# Mutating a minibinder against a thioesterase

The target is a thioesterase from Fastidiosibacteraceae.

Target sequence: MQIFKTYFNVMPEHIDANKHVSNIVYIKWMQDIAVMHSDACGWDTKRYHQNHCTWVAKTHFIDYIKQVFLNEVIEARTWVDEIKRSTALRKYEFINQLGEIVAKAETNWVFINTETQRTQRVLPEVREDFERFRSSEYSEAADLLNSDEPSL

Starting binder: SKEEIEELEKEFEEYAEEFKKNAGKEFEKERKKGKGVEAARKQFIEQRRKYREYLKRKEELEKKL

This is the structural model for those sequences.
Amino acid sequence: MQIFKTYFNVMPEHIDANKHVSNIVYIKWMQDIAVMHSDACGWDTKRYHQNHCTWVAKTHFIDYIKQVFLNEVIEARTWVDEIKRSTALRKYEFINQLGEIVAKAETNWVFINTETQRTQRVLPEVREDFERFRSSEYSEAADLLNSDEPSL
Amino acid sequence: SKEEIEELEKEFEEYAEEFKKNAGKEFEKERKKGKGVEAARKQFIEQRRKYREYLKRKEELEKKL
């Protein structure tokens, strides 16, 4: 099973008045990594547009486990747990430089036809391309994880 | 040997704080070149490596207690 990873540097604009990463920033990071993962599956924004479809976030759940500070770097991990008829459950983990999970999250995405603005069935090609990524052994992100992440 | 563990912890804390300051400056420079994700990844990997080294040294000292 392959998951997608990226890295976010904590900048001053991410910090709230309590000197920690703002809760709202996690939503931005979640959307960024979801777009990156979809692109890595072969589905960028242009391809969705050409097929008159898109994903819309219905719900987010975020569990804030540990505070994160200026200049830290966060490894973000995401995968699609399940693709149903017209929805997908995306999961996330955020990990600090000490190997600690600092947040966990989920998004329930709904697949929409952009011409009718109505829910539609997930295109077979989308389902197949996300499953192909999930079952693939070859990925730069997955290779990095498997090669340098020791069992705890 | 307890004092050695405390010194090691202090050394790592000082290293981590200095690394974060320097990494922030380096990240800003690399972001302007469009290489922000790569810079963040390199910084993450280096800090993970240093933390693992610290844990090994700490464990070795704890075995001497």

Nothing here is measured: every structure and outcome is a computer prediction.

## G24Y and F27L

Are G24Y and F27L bad news for binding? Yes, predicted binding suffers, so the starting design remains the running best.

Both sit in the binder's first helix. G24 only grazes target N71, whereas Y24 lies against M11, P12 and N71. L27 keeps the phenylalanine's contact with target N9 but loses M11. Elsewhere, binder K20 leaves target N71, and hydrogen bonds to target N9 and the L98 backbone disappear. The added bulk or the missing ring may unsettle the fit.

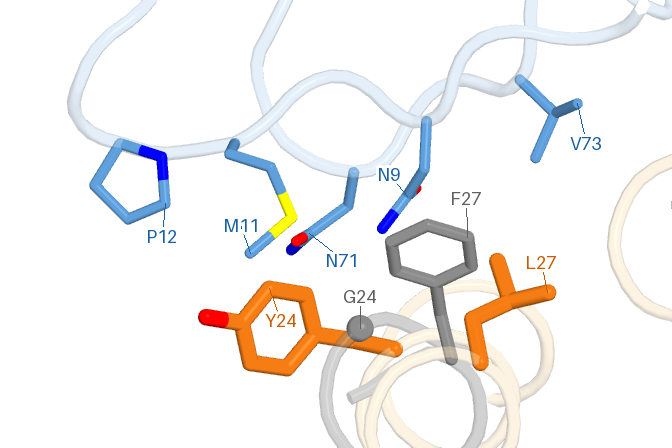
G24Y and F27L near target N9, M11, P12 and N71, with old side chains gray, new ones orange and target residues blue. Only one of the repeated predictions is pictured each time, with dashes for its possible hydrogen bonds; the text goes by what most predictions agree on, which may be fewer bonds.

## A40R and R48M

Are A40R and R48M tolerated without loss of affinity? No, predicted affinity falls sharply, and both are dropped.

In the running best's second helix, A40 rests on target Y7, while R48 hydrogen-bonds to the target's L98 backbone and forms a salt bridge with E149. The mutant cannot be placed reliably. Arginine may crowd Y7, and methionine cannot make those polar bonds, but the two effects are not separable.

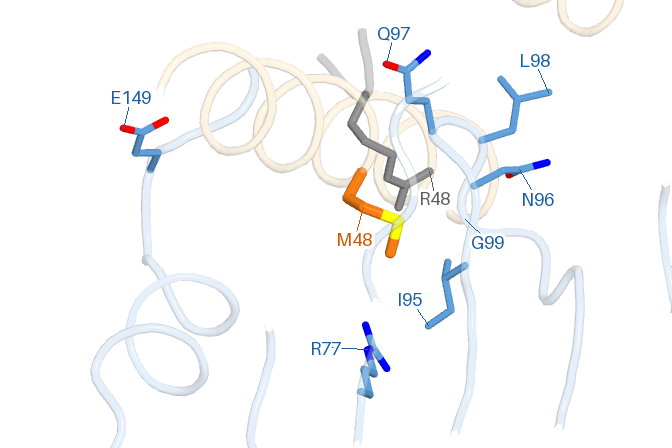
R48M near target Q97, L98, G99 and E149.

## K20Y and Q43K

Does the K20Y and Q43K mutant hold the target as well as before? No, its predicted hold is far weaker, and neither mutation stays.

K20, in the binder's first helix, touches target N71, and Q43, in the second, hydrogen-bonds to target N9. One becomes a bulky ring and the other gains a charge. Without a dependable modelled complex, the cause remains open.

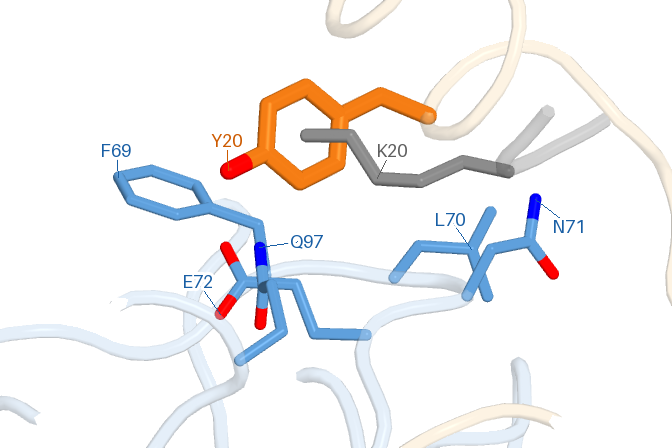
K20Y overlaid on the earlier design's pose, near target N71 and E72.

## V37Y and R48K

Are V37Y and R48K predicted to strengthen or weaken binding? They weaken it in the model, so the running best stands.

Binder V37, in the second helix, brushes target T6 and Y7, where tyrosine might be too large. Lysine preserves the charge of binder R48 but has less reach. The mutant's placement is uncertain, so neither explanation can be checked.

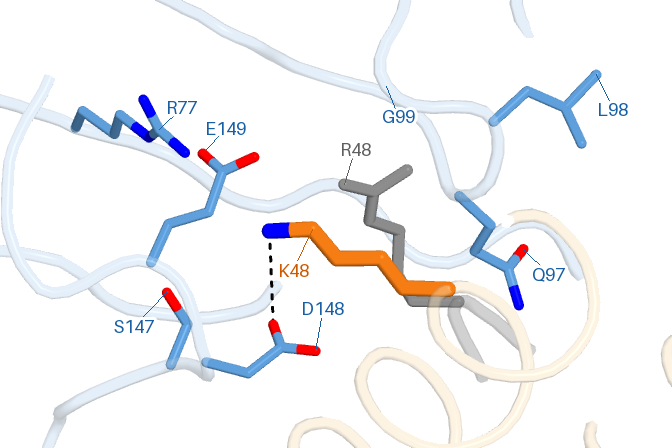
R48K near target Q97, L98, G99 and E149.

## F27L and R41Y

Will the target be bound less tightly after F27L and R41Y? Yes, much less tightly by prediction, and the pair is discarded.

Binder F27 covers target N9 and M11, and R41, in the second helix, leans on target Y7. No convincing arrangement emerges for the mutant. F27L again accompanies a loss, though replacing flexible arginine with a stiff ring could also contribute.

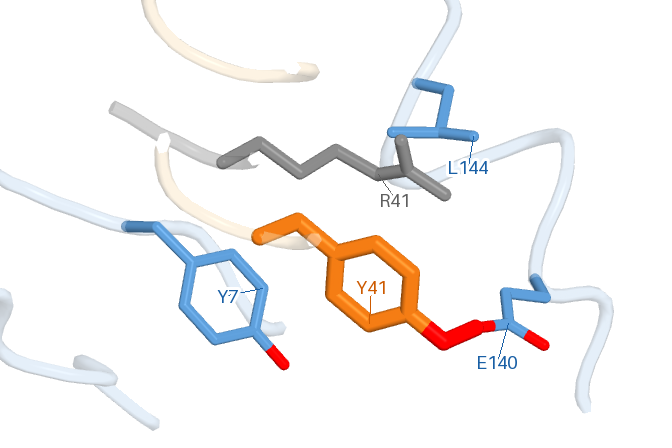
R41Y near target Y7, E140 and L144.

## A40Q and Q47L

Is the A40Q and Q47L mutant worth synthesizing for tighter binding? No, it is expected to bind worse and is set aside.

On the binder's second helix, A40 meets target Y7 and Q47 meets target Q97. The new contacts are unresolved, but another setback with a larger residue at 40 suggests limited room beside Y7.

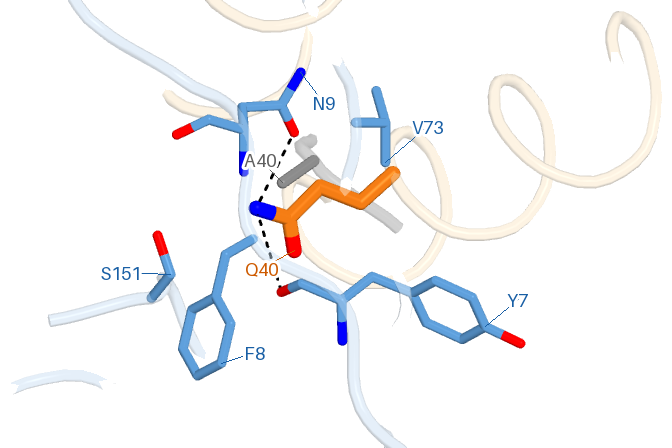
A40Q near target Y7, F8 and N9.

## K20Y and F44N

Do K20Y and F44N spell trouble for binding? Yes, computed binding suffers badly, and neither is kept.

Binder K20 touches target N71, while F44, in the second helix, nestles among target Y7, V73, I74, E75, I95, N96 and Q97. Small, polar asparagine probably fills that space poorly. However, the mutant has no trustworthy placement, and K20Y may share the blame.

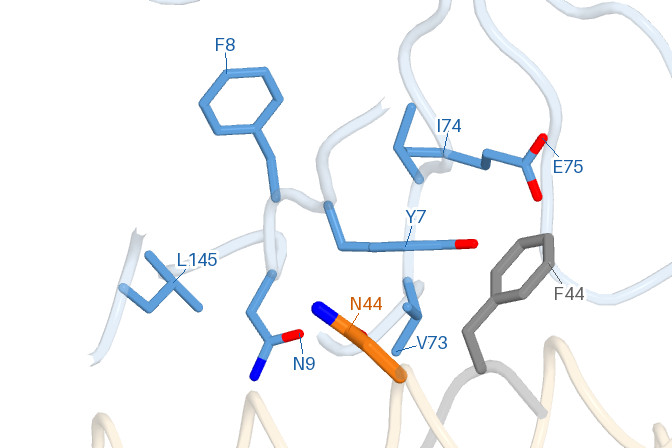
F44N near target Y7, V73, I74 and E75.

## K20L and R41L

Can the binder take K20L and R41L without losing affinity? No, predicted affinity drops steeply, leaving the running best unchanged.

Binder K20 and R41 lie against target N71 and Y7, respectively. Leucine is shorter and uncharged, so reach or charge may matter, but the model offers no reliable new contacts to judge by.

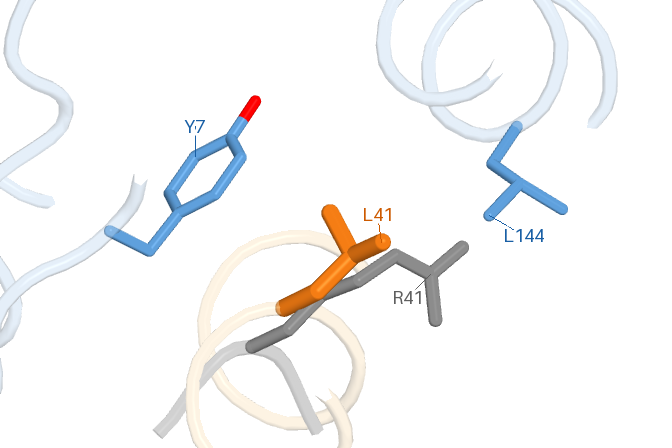
R41L near target Y7 and L144.

## R31L and Y51M

Does the binder hold on as well with R31L and Y51M? No, its modelled grip is far weaker, and both are rejected.

R31, in the binder's first helix, forms a salt bridge with target E13, and Y51, in the second, rests on target L98. Leucine cannot pair with glutamate's charge, and methionine lacks tyrosine's flat face. Either could matter, and the mutant's position is unclear.

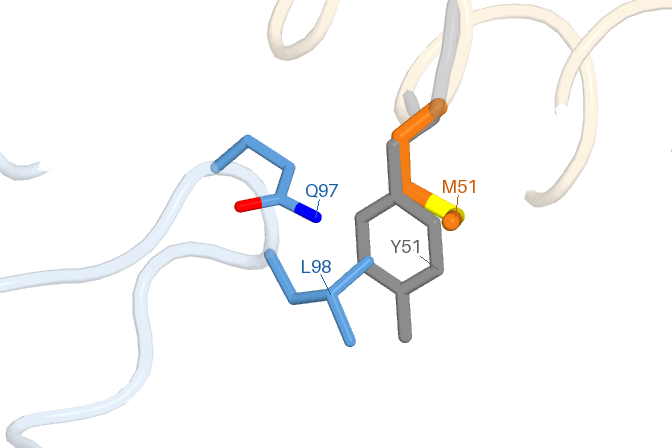
Y51M near target Q97 and L98.

## F27H and Q43H

Are F27H and Q43H predicted to strengthen or weaken binding? Neither: predicted binding stays about the same, and the starting design is retained.

Binder H27 keeps target N9 but gives up M11. Binder H43 loses the glutamine's hydrogen bond to N9 and only skims target V73. Those lost contacts therefore seem dispensable here, and histidine's ring may replace phenylalanine better than leucine does.

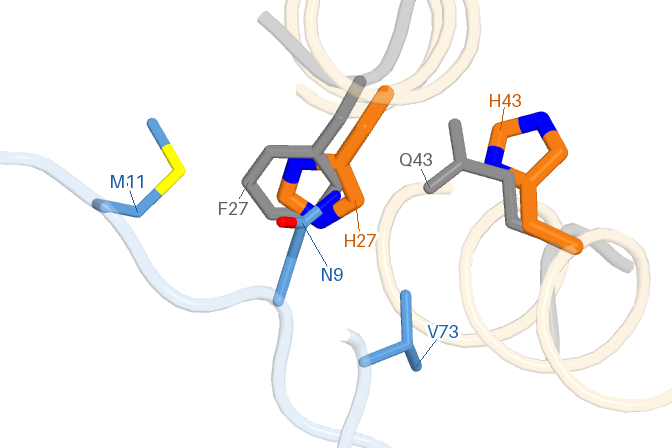
F27H and Q43H near target N9, M11 and V73.

## F27L and A40R

Will F27L and A40R leave the target less tightly bound? Yes, the prediction is for looser binding, so neither is adopted.

The binder loses its ring against target N9 and M11 and its small side chain against Y7, and no clear binding arrangement results. Both mutations appear in earlier losses, but combining them isolates neither.

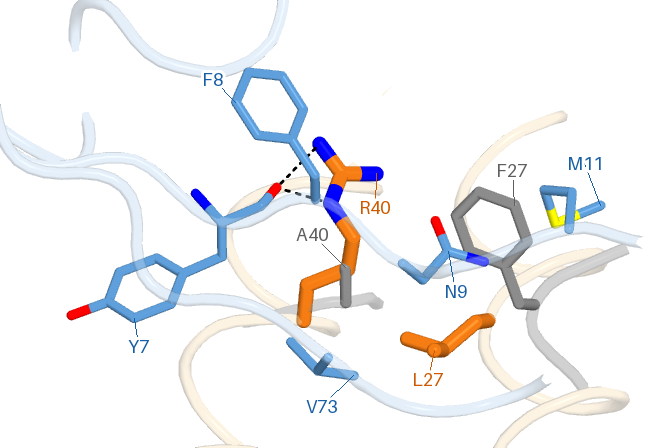
A40R and F27L near target Y7, F8, N9 and M11.

## F27Y and Q47A

If the goal is tighter binding, is the F27Y and Q47A mutant worth making? Yes, probably: predicted binding improves greatly, and it becomes the running best.

Binder Y27 keeps target N9 and M11 and adds F8, while A47 still touches target Q97. The binder shifts, bringing its F19 onto target V73, its A40 onto F8 and its A23 backbone into a hydrogen bond with N9. Keeping a ring at 27 while trimming 47 may allow a closer fit against the target's strands, though neither mutation can be credited alone.

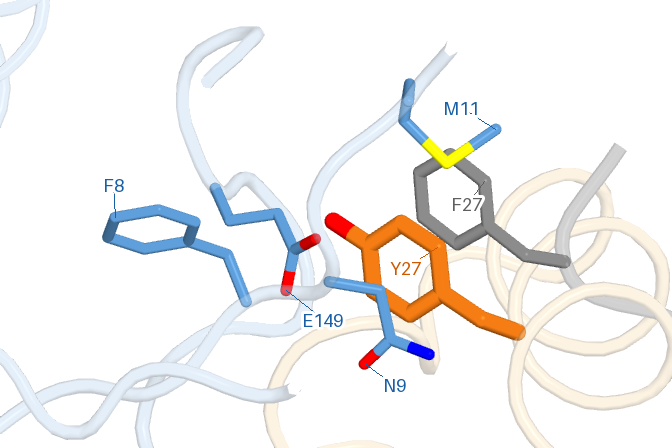
F27Y near target F8, N9 and M11.

## V37P and F44I

Is adding V37P and F44I bad news? Yes, modelled binding declines, and the running best keeps just F27Y and Q47A.

Like valine, binder P37 only brushes target T6 and Y7. I44 retains most of the phenylalanine's neighbours but loses target I95. Binder R48 trades its hydrogen bond to the target's L98 backbone for one to the N96 backbone and pairs with E75, while binder F19 reaches target Q97. Poorer filling at 44, or helix strain from proline, may outweigh these gains.

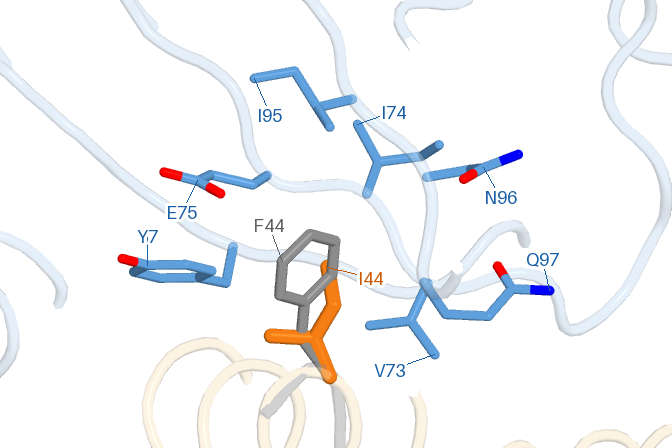
F44I near target Y7, V73, E75 and I95.

## A47M and R48L

Are A47M and R48L tolerated without a cost in affinity? Yes, predicted affinity is about unchanged, though the pair is not carried forward.

Binder M47 still meets target Q97. L48 keeps touching target L98 but loses Q97, G99 and the backbone hydrogen bond. Binder K20 gains target E72, while binder F19 leaves V73. Arginine at 48 thus appears replaceable in this setting, perhaps because nonpolar packing compensates.

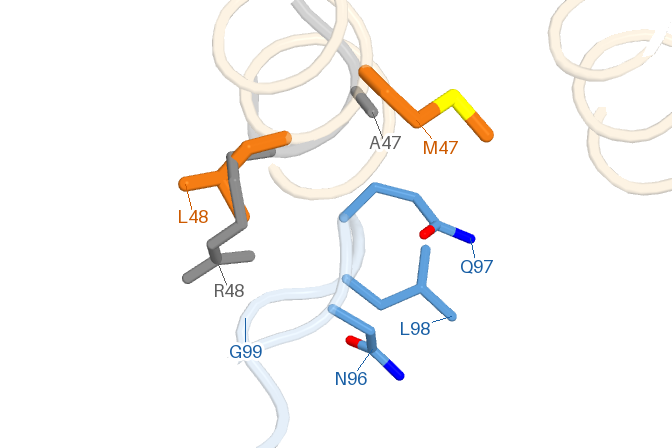
R48L and A47M near target Q97, L98 and G99.

## A16M and G24S

Does the A16M and G24S mutant hold the target as well as the running best? Yes, and it is predicted to hold better, so both mutations are kept.

Both lie in the binder's first helix. G24 scarcely reaches target N9 and N71, whereas S24 sits against N71 and hydrogen-bonds to it. A16 has no lasting contact, and M16 only grazes target Q97 and L98. Binder K20 gains target E72, and binder F19 leaves V73. Serine's compact polar side chain offers a plausible explanation, but it is never tested alone.

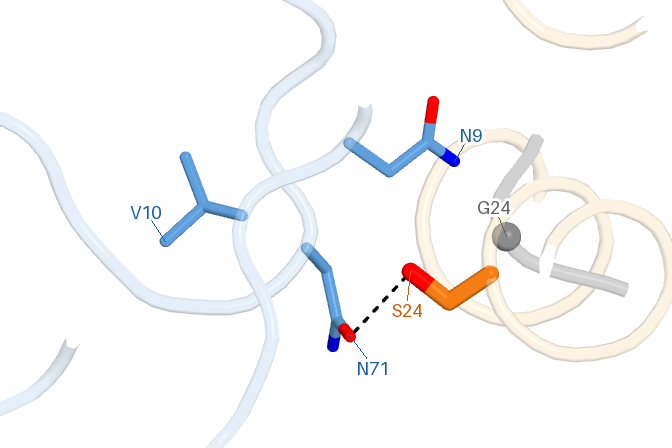
G24S near target N9, V10 and N71.

## R31K and F44P

Will the target be held less tightly after R31K and F44P? Yes, far less tightly in the prediction, and both are dropped.

Lysine keeps the charge that binder R31 presents to target E13. Proline removes the F44 ring from its seat among target Y7, V73 and I95 and may distort the second helix. That makes F44P the likelier culprit, although the mutant's contacts cannot be established.

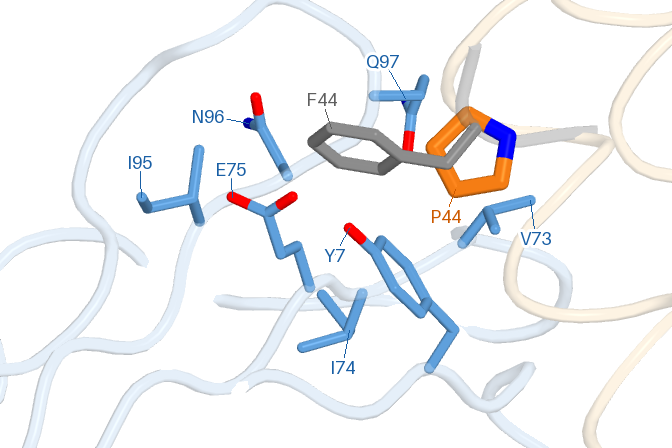
F44P overlaid on the earlier design's pose, near target Y7, V73 and I95.

## The design with A16M, G24S, F27Y and Q47A

The overall best has a confidently modelled interface and is predicted to bind far better than the start.

Final binder: SKEEIEELEKEFEEYMEEFKKNASKEYEKERKKGKGVEAARKQFIEARRKYREYLKRKEELEKKL

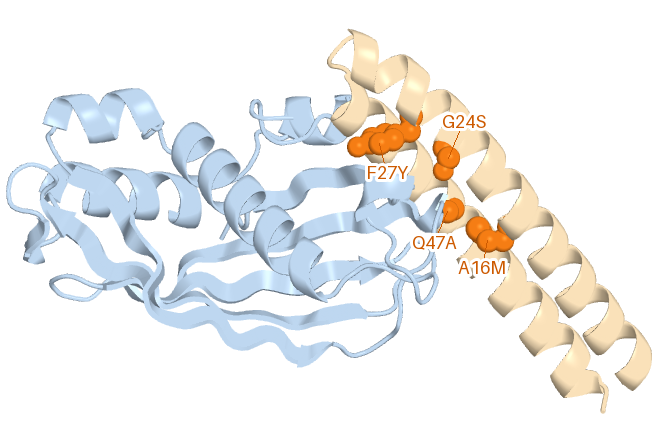
The final complex, with the target pale blue, the binder pale orange and the mutated side chains as orange spheres.

## What this target wants from a binder

Because mutations come in pairs, preferences at single positions are inferences.

On the binder's first helix, the predictions favor a ring at 27, with tyrosine covering target F8, N9 and M11, and a small hydrogen-bonding residue at 24 facing target N71. The best design also retains long, positive side chains at 20, against target N71 and E72, and at 31, paired with target E13.

On the second helix, they favor a large hydrophobic ring at 44 among the target's strands, with small A40 and long R41 against target Y7, and aromatic Y51 against target L98. Alanine suffices at 47. Positions 43, 47 and 48 seem to allow some variation, depending on the accompanying mutation.

The predictions argue against leucine at 27, larger residues at 40 and any tested replacement of F44. Mutants that introduce a helix proline or remove the charge at 20, 31 or 41 also consistently lose predicted binding.